# Side-chain substitutions in a minibinder against a protein adenylyltransferase

The target is a protein adenylyltransferase, an enzyme that transfers AMP onto proteins, and the sequence used here may represent a single domain.

Target sequence: MATEDISTRLAQLKPKLEQEYPISELGIFGSYARGEQQPDSDLDILVAFDKPVTLFDLVRLENELTEELGIEVDLVTKDSLKPRVESRVRDDLVML

The site spans helical, strand and loop segments in the second half of this sequence. Against it lies an 84-residue minibinder.

Starting binder sequence: SNEERLEEIEEELEEVFDEIEDESPEEQAEILKDFFERKFEELGLEKFEDFVDVELLAPVIEKYSRKRFIRLLMMMVRTIMRMQ

Modelled complex:
Amino acid sequence: MATEDISTRLAQLKPKLEQEYPISELGIFGSYARGEQQPDSDLDILVAFDKPVTLFDLVRLENELTEELGIEVDLVTKDSLKPRVESRVRDDLVML
Amino acid sequence: SNEERLEEIEEELEEVFDEIEDESPEEQAEILKDFFERKFEELGLEKFEDFVDVELLAPVIEKYSRKRFIRLLMMMVRTIMRMQ
Repeated sequence: MATEDISTRLAQLKPKLEQEYPISELGIFGSYARGEQQPDSDLDILVAFDKPVTLFDLVRLENELTEELGIEVDLVTKDSLKPRVESRVRDDLVML
Repeated sequence: SNEERLEEIEEELEEVFDEIEDESPEEQAEILKDFFERKFEELGLEKFEDFVDVELLAPVIEKYSRKRFIRLLMMMVRTIMRMQ
């Protein structure tokens, strides 16, 4: 699936997700953002929350995204990025 | 600092998983519950059970790789620590 199609679908999902989860930022990074994905590549999605979330919120969100997009989603919170990785993520990031 | 505390928790969690890897998902869930209850108390955080339903933890353990499961747990803990 092409990056533009994934970005469009995720942007269409964003309003619903923001009603269900305290999401403040949502974006795509990694191989899909660069157009370098392989058939078995996970889709890297960056998320930020403005309230605490439960383990099950994270699991549910990741599963919902996987089901809606048809690609295994690797959900990563913005505050979990180490500085060196954060710089590389920012270079790739497609913000929605 | 919070970052040092998070790194220590993650390292201890990896060690716990090494010790319990042969246990059933249900037993692993109970051991992890006890681990995090102690850690949350040490950190002065809200009760672990407010953020994790232990009865549902075993299916999550069974579904996810150890690496992914630990990442999910640490992402949750980080959001809680950042906002307290």

On the target, a loop from D50 to T54 leads into a helix bearing L55, F56, L58, V59, E62 and N63. Nearby are the strand residues F49 and D74 to T77, and the helical D79 and S80. Each variant is made from the best design so far, called the template, and compared with it. All structures and outcomes are computed rather than measured, and real binding may differ.

## 1. Y64F and F69Y

Binder Y64, in a loop, rests against target V59 and hydrogen bonds to target N63, while F69 in helix 4 grazes target L55. It seems from the prediction that Y64F and F69Y together are unfavorable to binding. F64 still meets V59 but lacks the hydroxyl for the hydrogen bond, and Y69 makes no consistent contact. Either substitution could be responsible, and neither is kept.

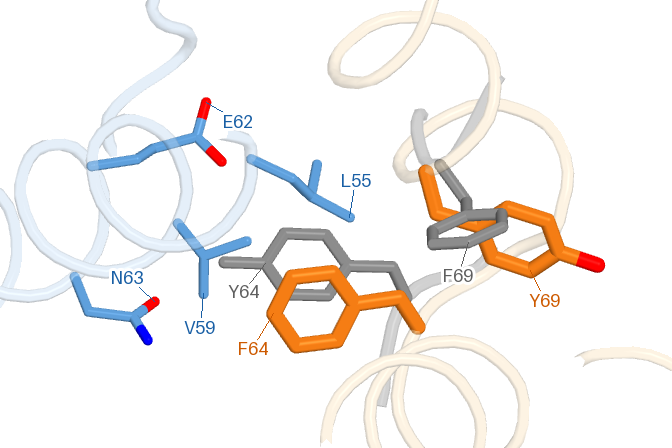
Y64F and F69Y near target L55, V59, E62 and N63, with old side chains in gray, new ones in orange and target residues in blue. Dashes in these pictures mark polar contacts in a single prediction; the description keeps to bonds found in a majority of the models.

## 2. R78A

Binder R78, in helix 4, lies against target D79 and S80 and hydrogen bonds to the D79 backbone. The predicted consequence of R78A is that binding improves. Alanine gives up that bond but still touches both residues. Elsewhere, binder E3 reaches target P83, binder M75 reaches target S80, and binder T79 hydrogen bonds to target D79. A small side chain may let the helix settle more closely, and this variant becomes the template.

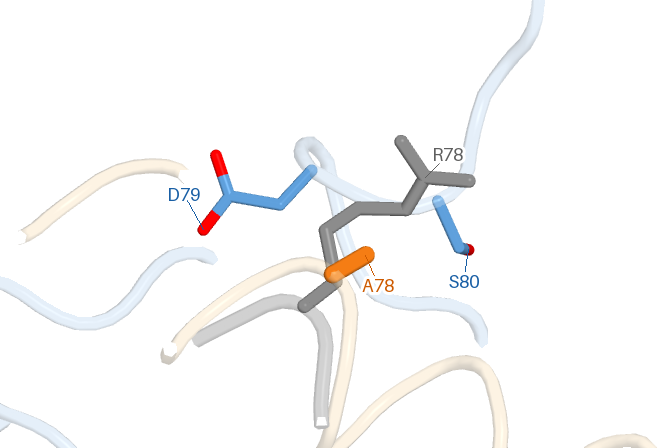
R78A beside target D79 and S80.

## 3. E3Y

Binder E3, in helix 1, now touches target P83. The predicted affinity of E3Y shows no real departure from the template. Tyrosine meets the same proline, and binder R71 gains a hydrogen bond to the backbone of target L75. Aromatic rings often stack well on proline, but this contact may be too peripheral to matter, and E3 stays.

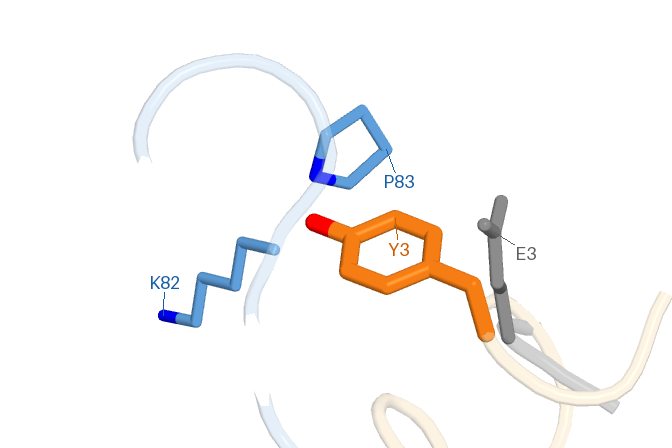
E3Y with target K82 and P83.

## 4. L56M

Binder L56, in helix 3, leans on the ring of target F56. The L56M variant is expected to bind about as strongly as the template. Methionine makes no persistent contact with the target, which suggests that the leucine contact contributes little. The template is unchanged.

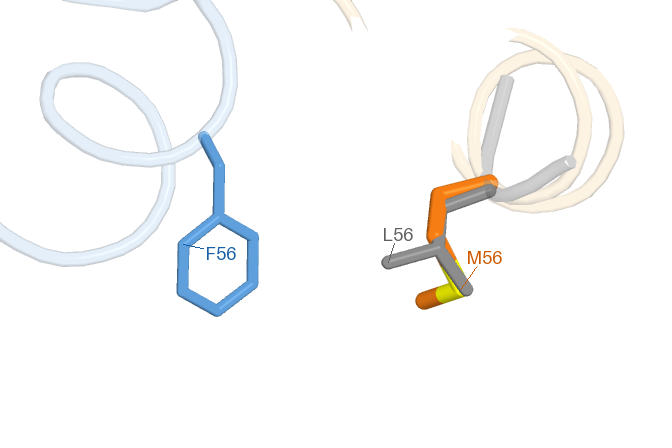
L56M near target F56.

## 5. D53T and Y64K

Both binder positions lie in loops, where D53 contacts target F56 and Y64 engages target V59 and N63. The computed verdict on D53T with Y64K is an impaired binder. T53 only brushes F56, while K64 keeps a hydrogen bond to N63 and trades the V59 contact for a salt bridge with target E62. Binder K63 and T79 lose their hydrogen bonds to target N63 and D79. The new charge pair may not repay the lost packing, although the two substitutions cannot be separated.

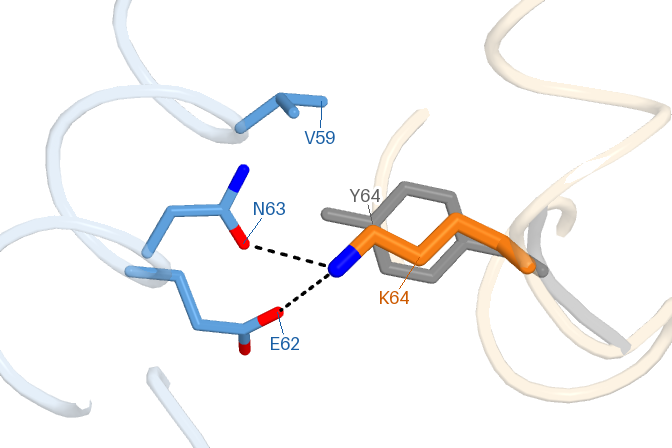
Y64K with target V59, E62 and N63.

## 6. V60K

Binder V60, in helix 3, makes a nonpolar contact with target F56. Judged against the template, V60K confers greatly diminished predicted binding. Lysine reaches both F56 and V59 of the target, but touching more residues does not make a better fit. The likely cost is a charged group placed against a hydrophobic surface, partly stripped of water and without an acidic partner.

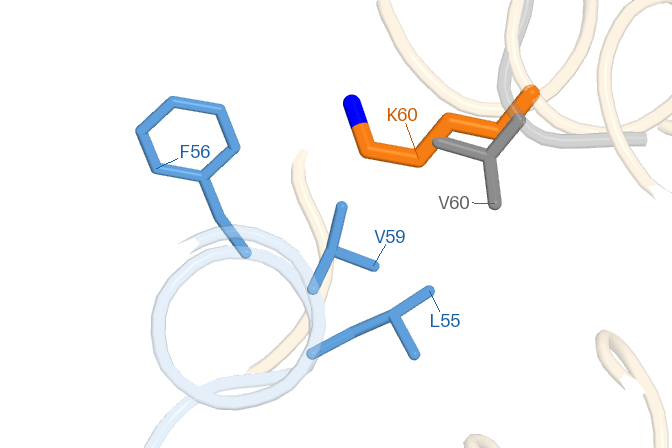
V60K with target L55, F56 and V59.

## 7. K63T

Binder K63, in helix 3, hydrogen bonds to target N63. K63T, when placed in the template, seems unfavorable to modelled binding. Threonine holds no stable contact, probably because it is too short. New interactions of binder R68, R71 and L72 with target N63, L75 and L58, respectively, apparently do not compensate, and lysine is retained.

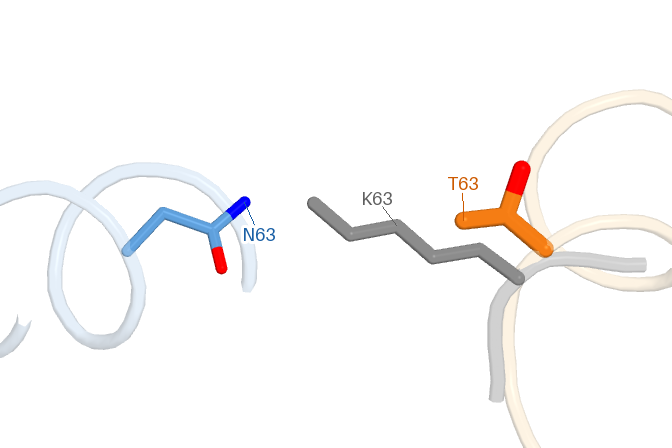
Binder substitution K63T opposite target N63.

## 8. D50L

Binder D50 sits in a loop and makes only glancing contact with target T54. With D50L, the computed result is that binding holds. Leucine is just as marginal to T54, so its hydrophobic side chain probably finds little to bury against. The hydrogen bond from binder K63 to target N63 also disappears, without evident cost. The substitution is not carried forward.

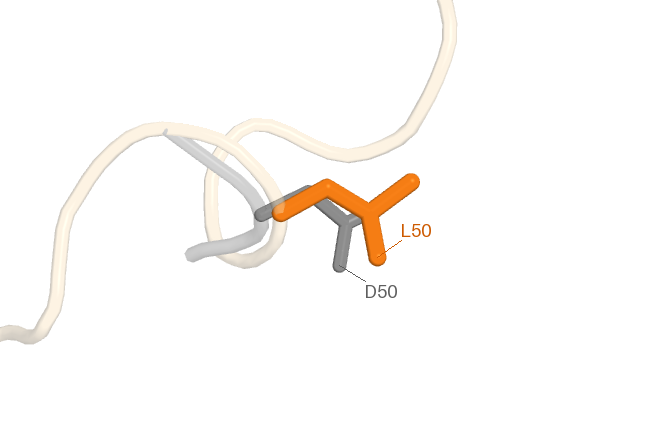
D50L, with no target residue close enough to be drawn.

## 9. R71F and R82H

In helix 4, binder R71 forms a salt bridge with target D74, while binder R82 forms one with target D79 and hydrogen bonds to the backbone of target F49. Predicted affinity for R71F with R82H declines from the template. F71 lies against target V76 and H82 against D79, but the polar interactions of both arginines are gone. Lost charge pairing is a plausible cause, though this variant cannot show which position matters more.

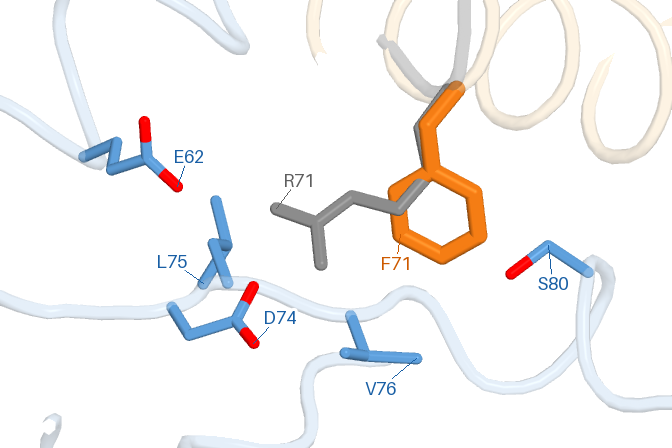
R71F with target E62, D74, L75, V76 and S80.

## 10. M75R

Binder M75, in helix 4, lies across target strand residues L75, V76 and T77 and reaches target S80. The M75R variant is predicted to bind far less strongly. The binder can no longer be placed reliably on the target, so no new contacts can be described. Presumably methionine fills a close, largely nonpolar space that cannot accept a bulky charged group.

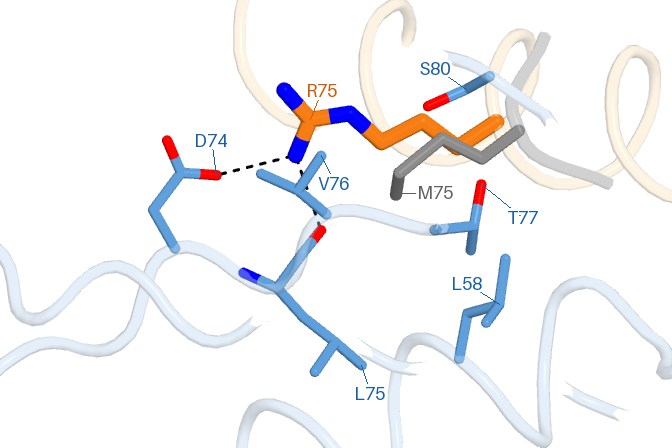
M75R with target L58, D74, L75, V76, T77 and S80.

## 11. M83D

Binder M83, near the end of helix 4, covers target loop residues D50, K51 and P52. The modelled verdict on M83D is an equivalent binder. Aspartate retains only the P52 contact, and binder K63 and Y64 lose their hydrogen bonds to target N63. Gains between binder F51 and target T54, and between binder T79 and the target V53 backbone, may offset this. The template keeps methionine.

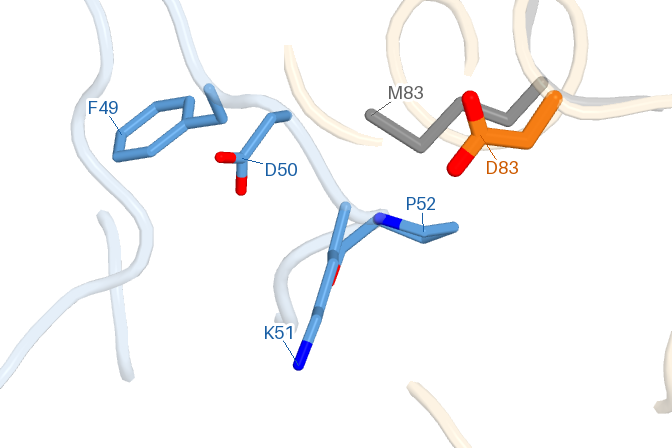
M83D beside target F49, D50, K51 and P52.

## 12. R82Y

Binder R82 pairs with the charge of target D79 and bonds to the backbone of target F49. Judged against the template, R82Y confers essentially no change in predicted binding and is not adopted. Tyrosine rests on D79 without either polar interaction. The arginine therefore appears dispensable, which points toward R71F as the likelier cause of the decline in variant 9 without proving it.

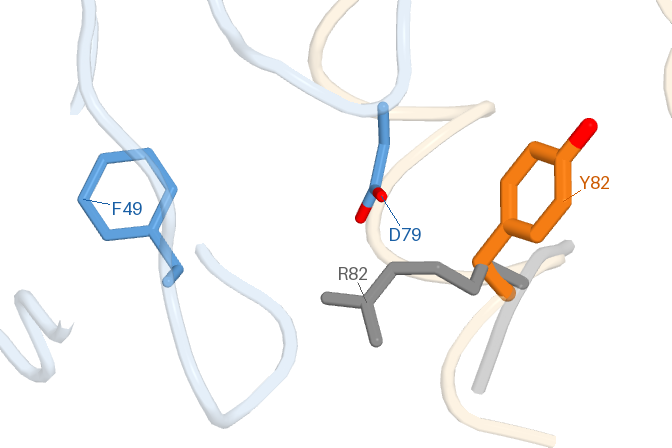
R82Y with target F49 and D79.

## 13. K63N

This substitution places a shorter, neutral amide where binder K63 hydrogen bonds to target N63. It seems that K63N is unfavorable to predicted binding. Like threonine, asparagine makes no lasting contact, and the same shifts appear at binder R68, R71 and L72. The length or charge of lysine may matter, but the missing hydrogen bond is an incomplete explanation, since variants 8, 11 and 12 lose it without penalty.

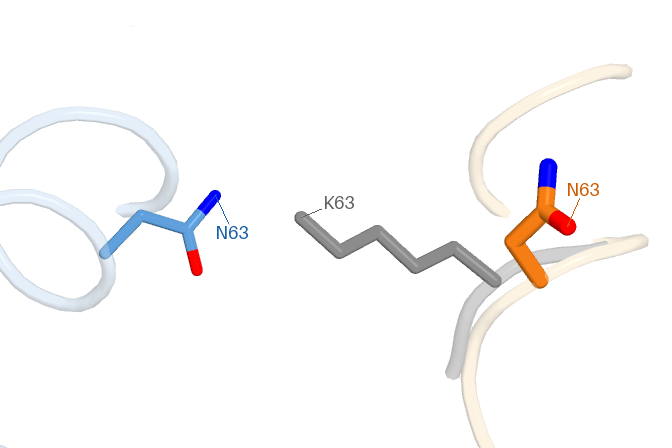
Binder substitution K63N facing target N63.

## 14. V60I

Binder V60 touches target F56, and V60I enlarges it by one carbon. The expected consequence is that binding holds. Isoleucine lightly brushes target L55, F56 and V59, and the template keeps valine. Set beside V60K, this result suggests that the position tolerates a modest change in size provided it stays nonpolar.

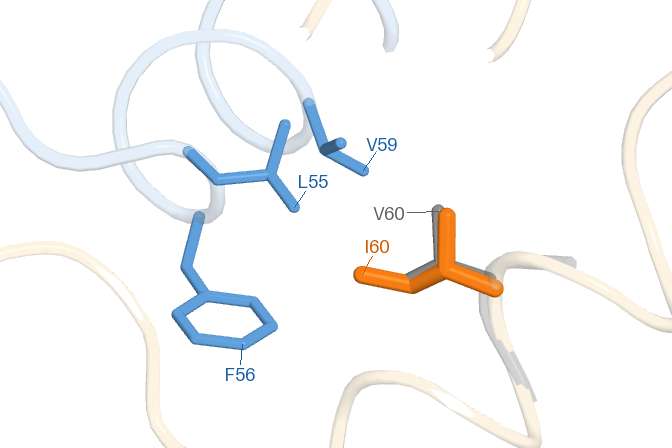
V60I with target L55, F56 and V59.

## 15. R82N and M83H

At the end of helix 4, binder R82 engages target F49 and D79, and binder M83 covers target D50 to P52. Predicted affinity for R82N with M83H improves over the template. N82 hydrogen bonds to D79, while H83 preserves the loop contacts, takes over the bond to the F49 backbone and also bonds to D79. Binder Y64 and T79 lose their hydrogen bonds to target N63 and D79. Histidine may suit this polar edge by combining a flat ring with hydrogen bonding, but the gain belongs to the pair, and both enter the template.

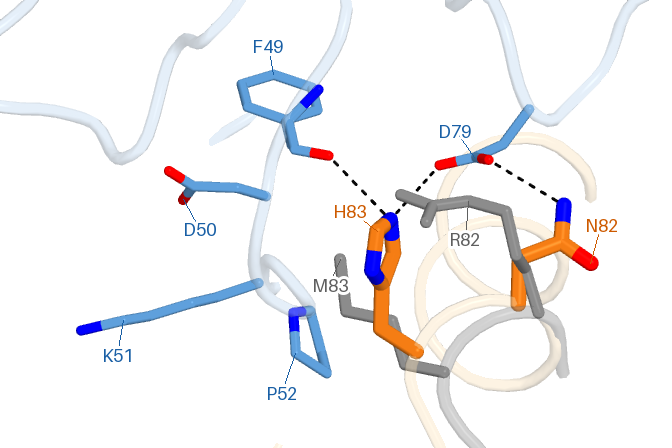
R82N and M83H with target F49, D50, K51, P52 and D79.

## 16. L56Y and I80V

In the new template, binder L56 in helix 3 has no regular target contact, and I80 in helix 4 just reaches target P52. The variant with L56Y and I80V is predicted to bind about as strongly. Y56 remains unengaged and V80 still only skims P52, so both positions probably lie outside the working interface. Neither substitution is kept.

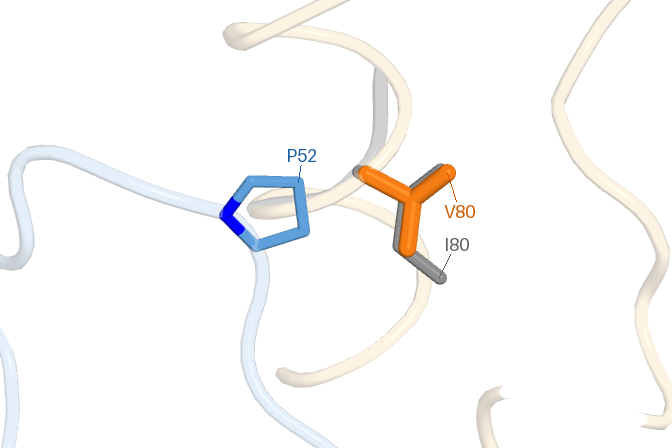
I80V near target P52.

## 17. Y64M and M76F

Binder Y64 rests on target V59, and M76 in helix 4 sits against target T54 and L55. Judged against the template, Y64M with M76F confers diminished predicted binding. M64 keeps the V59 contact and F76 extends to target L58, but binder F51 loses its contact with target P52 and its backbone hydrogen bond to target L55. The rigid ring may displace that binder loop, although removing the tyrosine could also contribute.

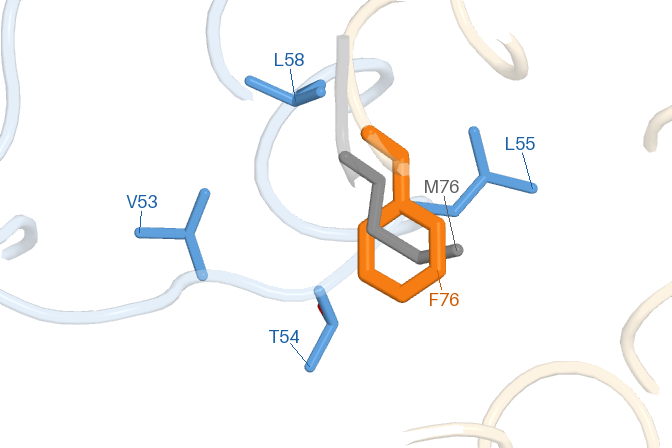
M76F with target V53, T54, L55 and L58.

## The final design and what the target favors

The best design is variant 15, which carries R78A, R82N and M83H. It is predicted to bind far better than the starting design, and its interface is modelled with confidence.

Final binder sequence: SNEERLEEIEEELEEVFDEIEDESPEEQAEILKDFFERKFEELGLEKFEDFVDVELLAPVIEKYSRKRFIRLLMMMVATIMNHQ

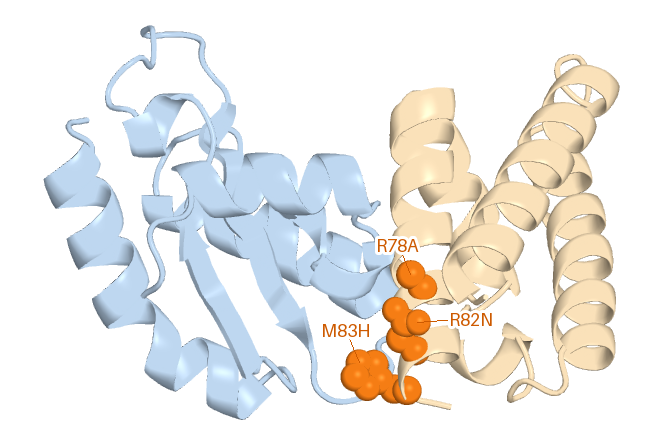
The final complex, with the target in pale blue, the binder in pale orange and side chains that differ from the start as orange spheres.

The predictions favor a nonpolar center. Binder M75 covers the target strand from L75 to T77, while binder V52, L73 and M76 gather around target L55, whose backbone bonds to that of binder F51. Binder position 60 suits valine or isoleucine. The substitutions most clearly to avoid are M75R and V60K, which bring long, positive side chains to largely nonpolar surfaces.

Around this center, the predictions favor keeping binder R68 and R71 opposite target E62 and D74, although R68 is never varied and R71 changes only in a pair. Lysine is preferred to short polar residues at binder position 63. Y64 is also best retained, since every variant replacing it fares worse, albeit always alongside another substitution.

Near target D79 and S80, the predictions favor a small side chain, alanine, at binder position 78, together with asparagine and histidine at 82 and 83 to hydrogen bond with D79 and cover the adjacent target loop. The substitutions tried at binder positions 3, 50, 56 and 80 offer no predicted advantage.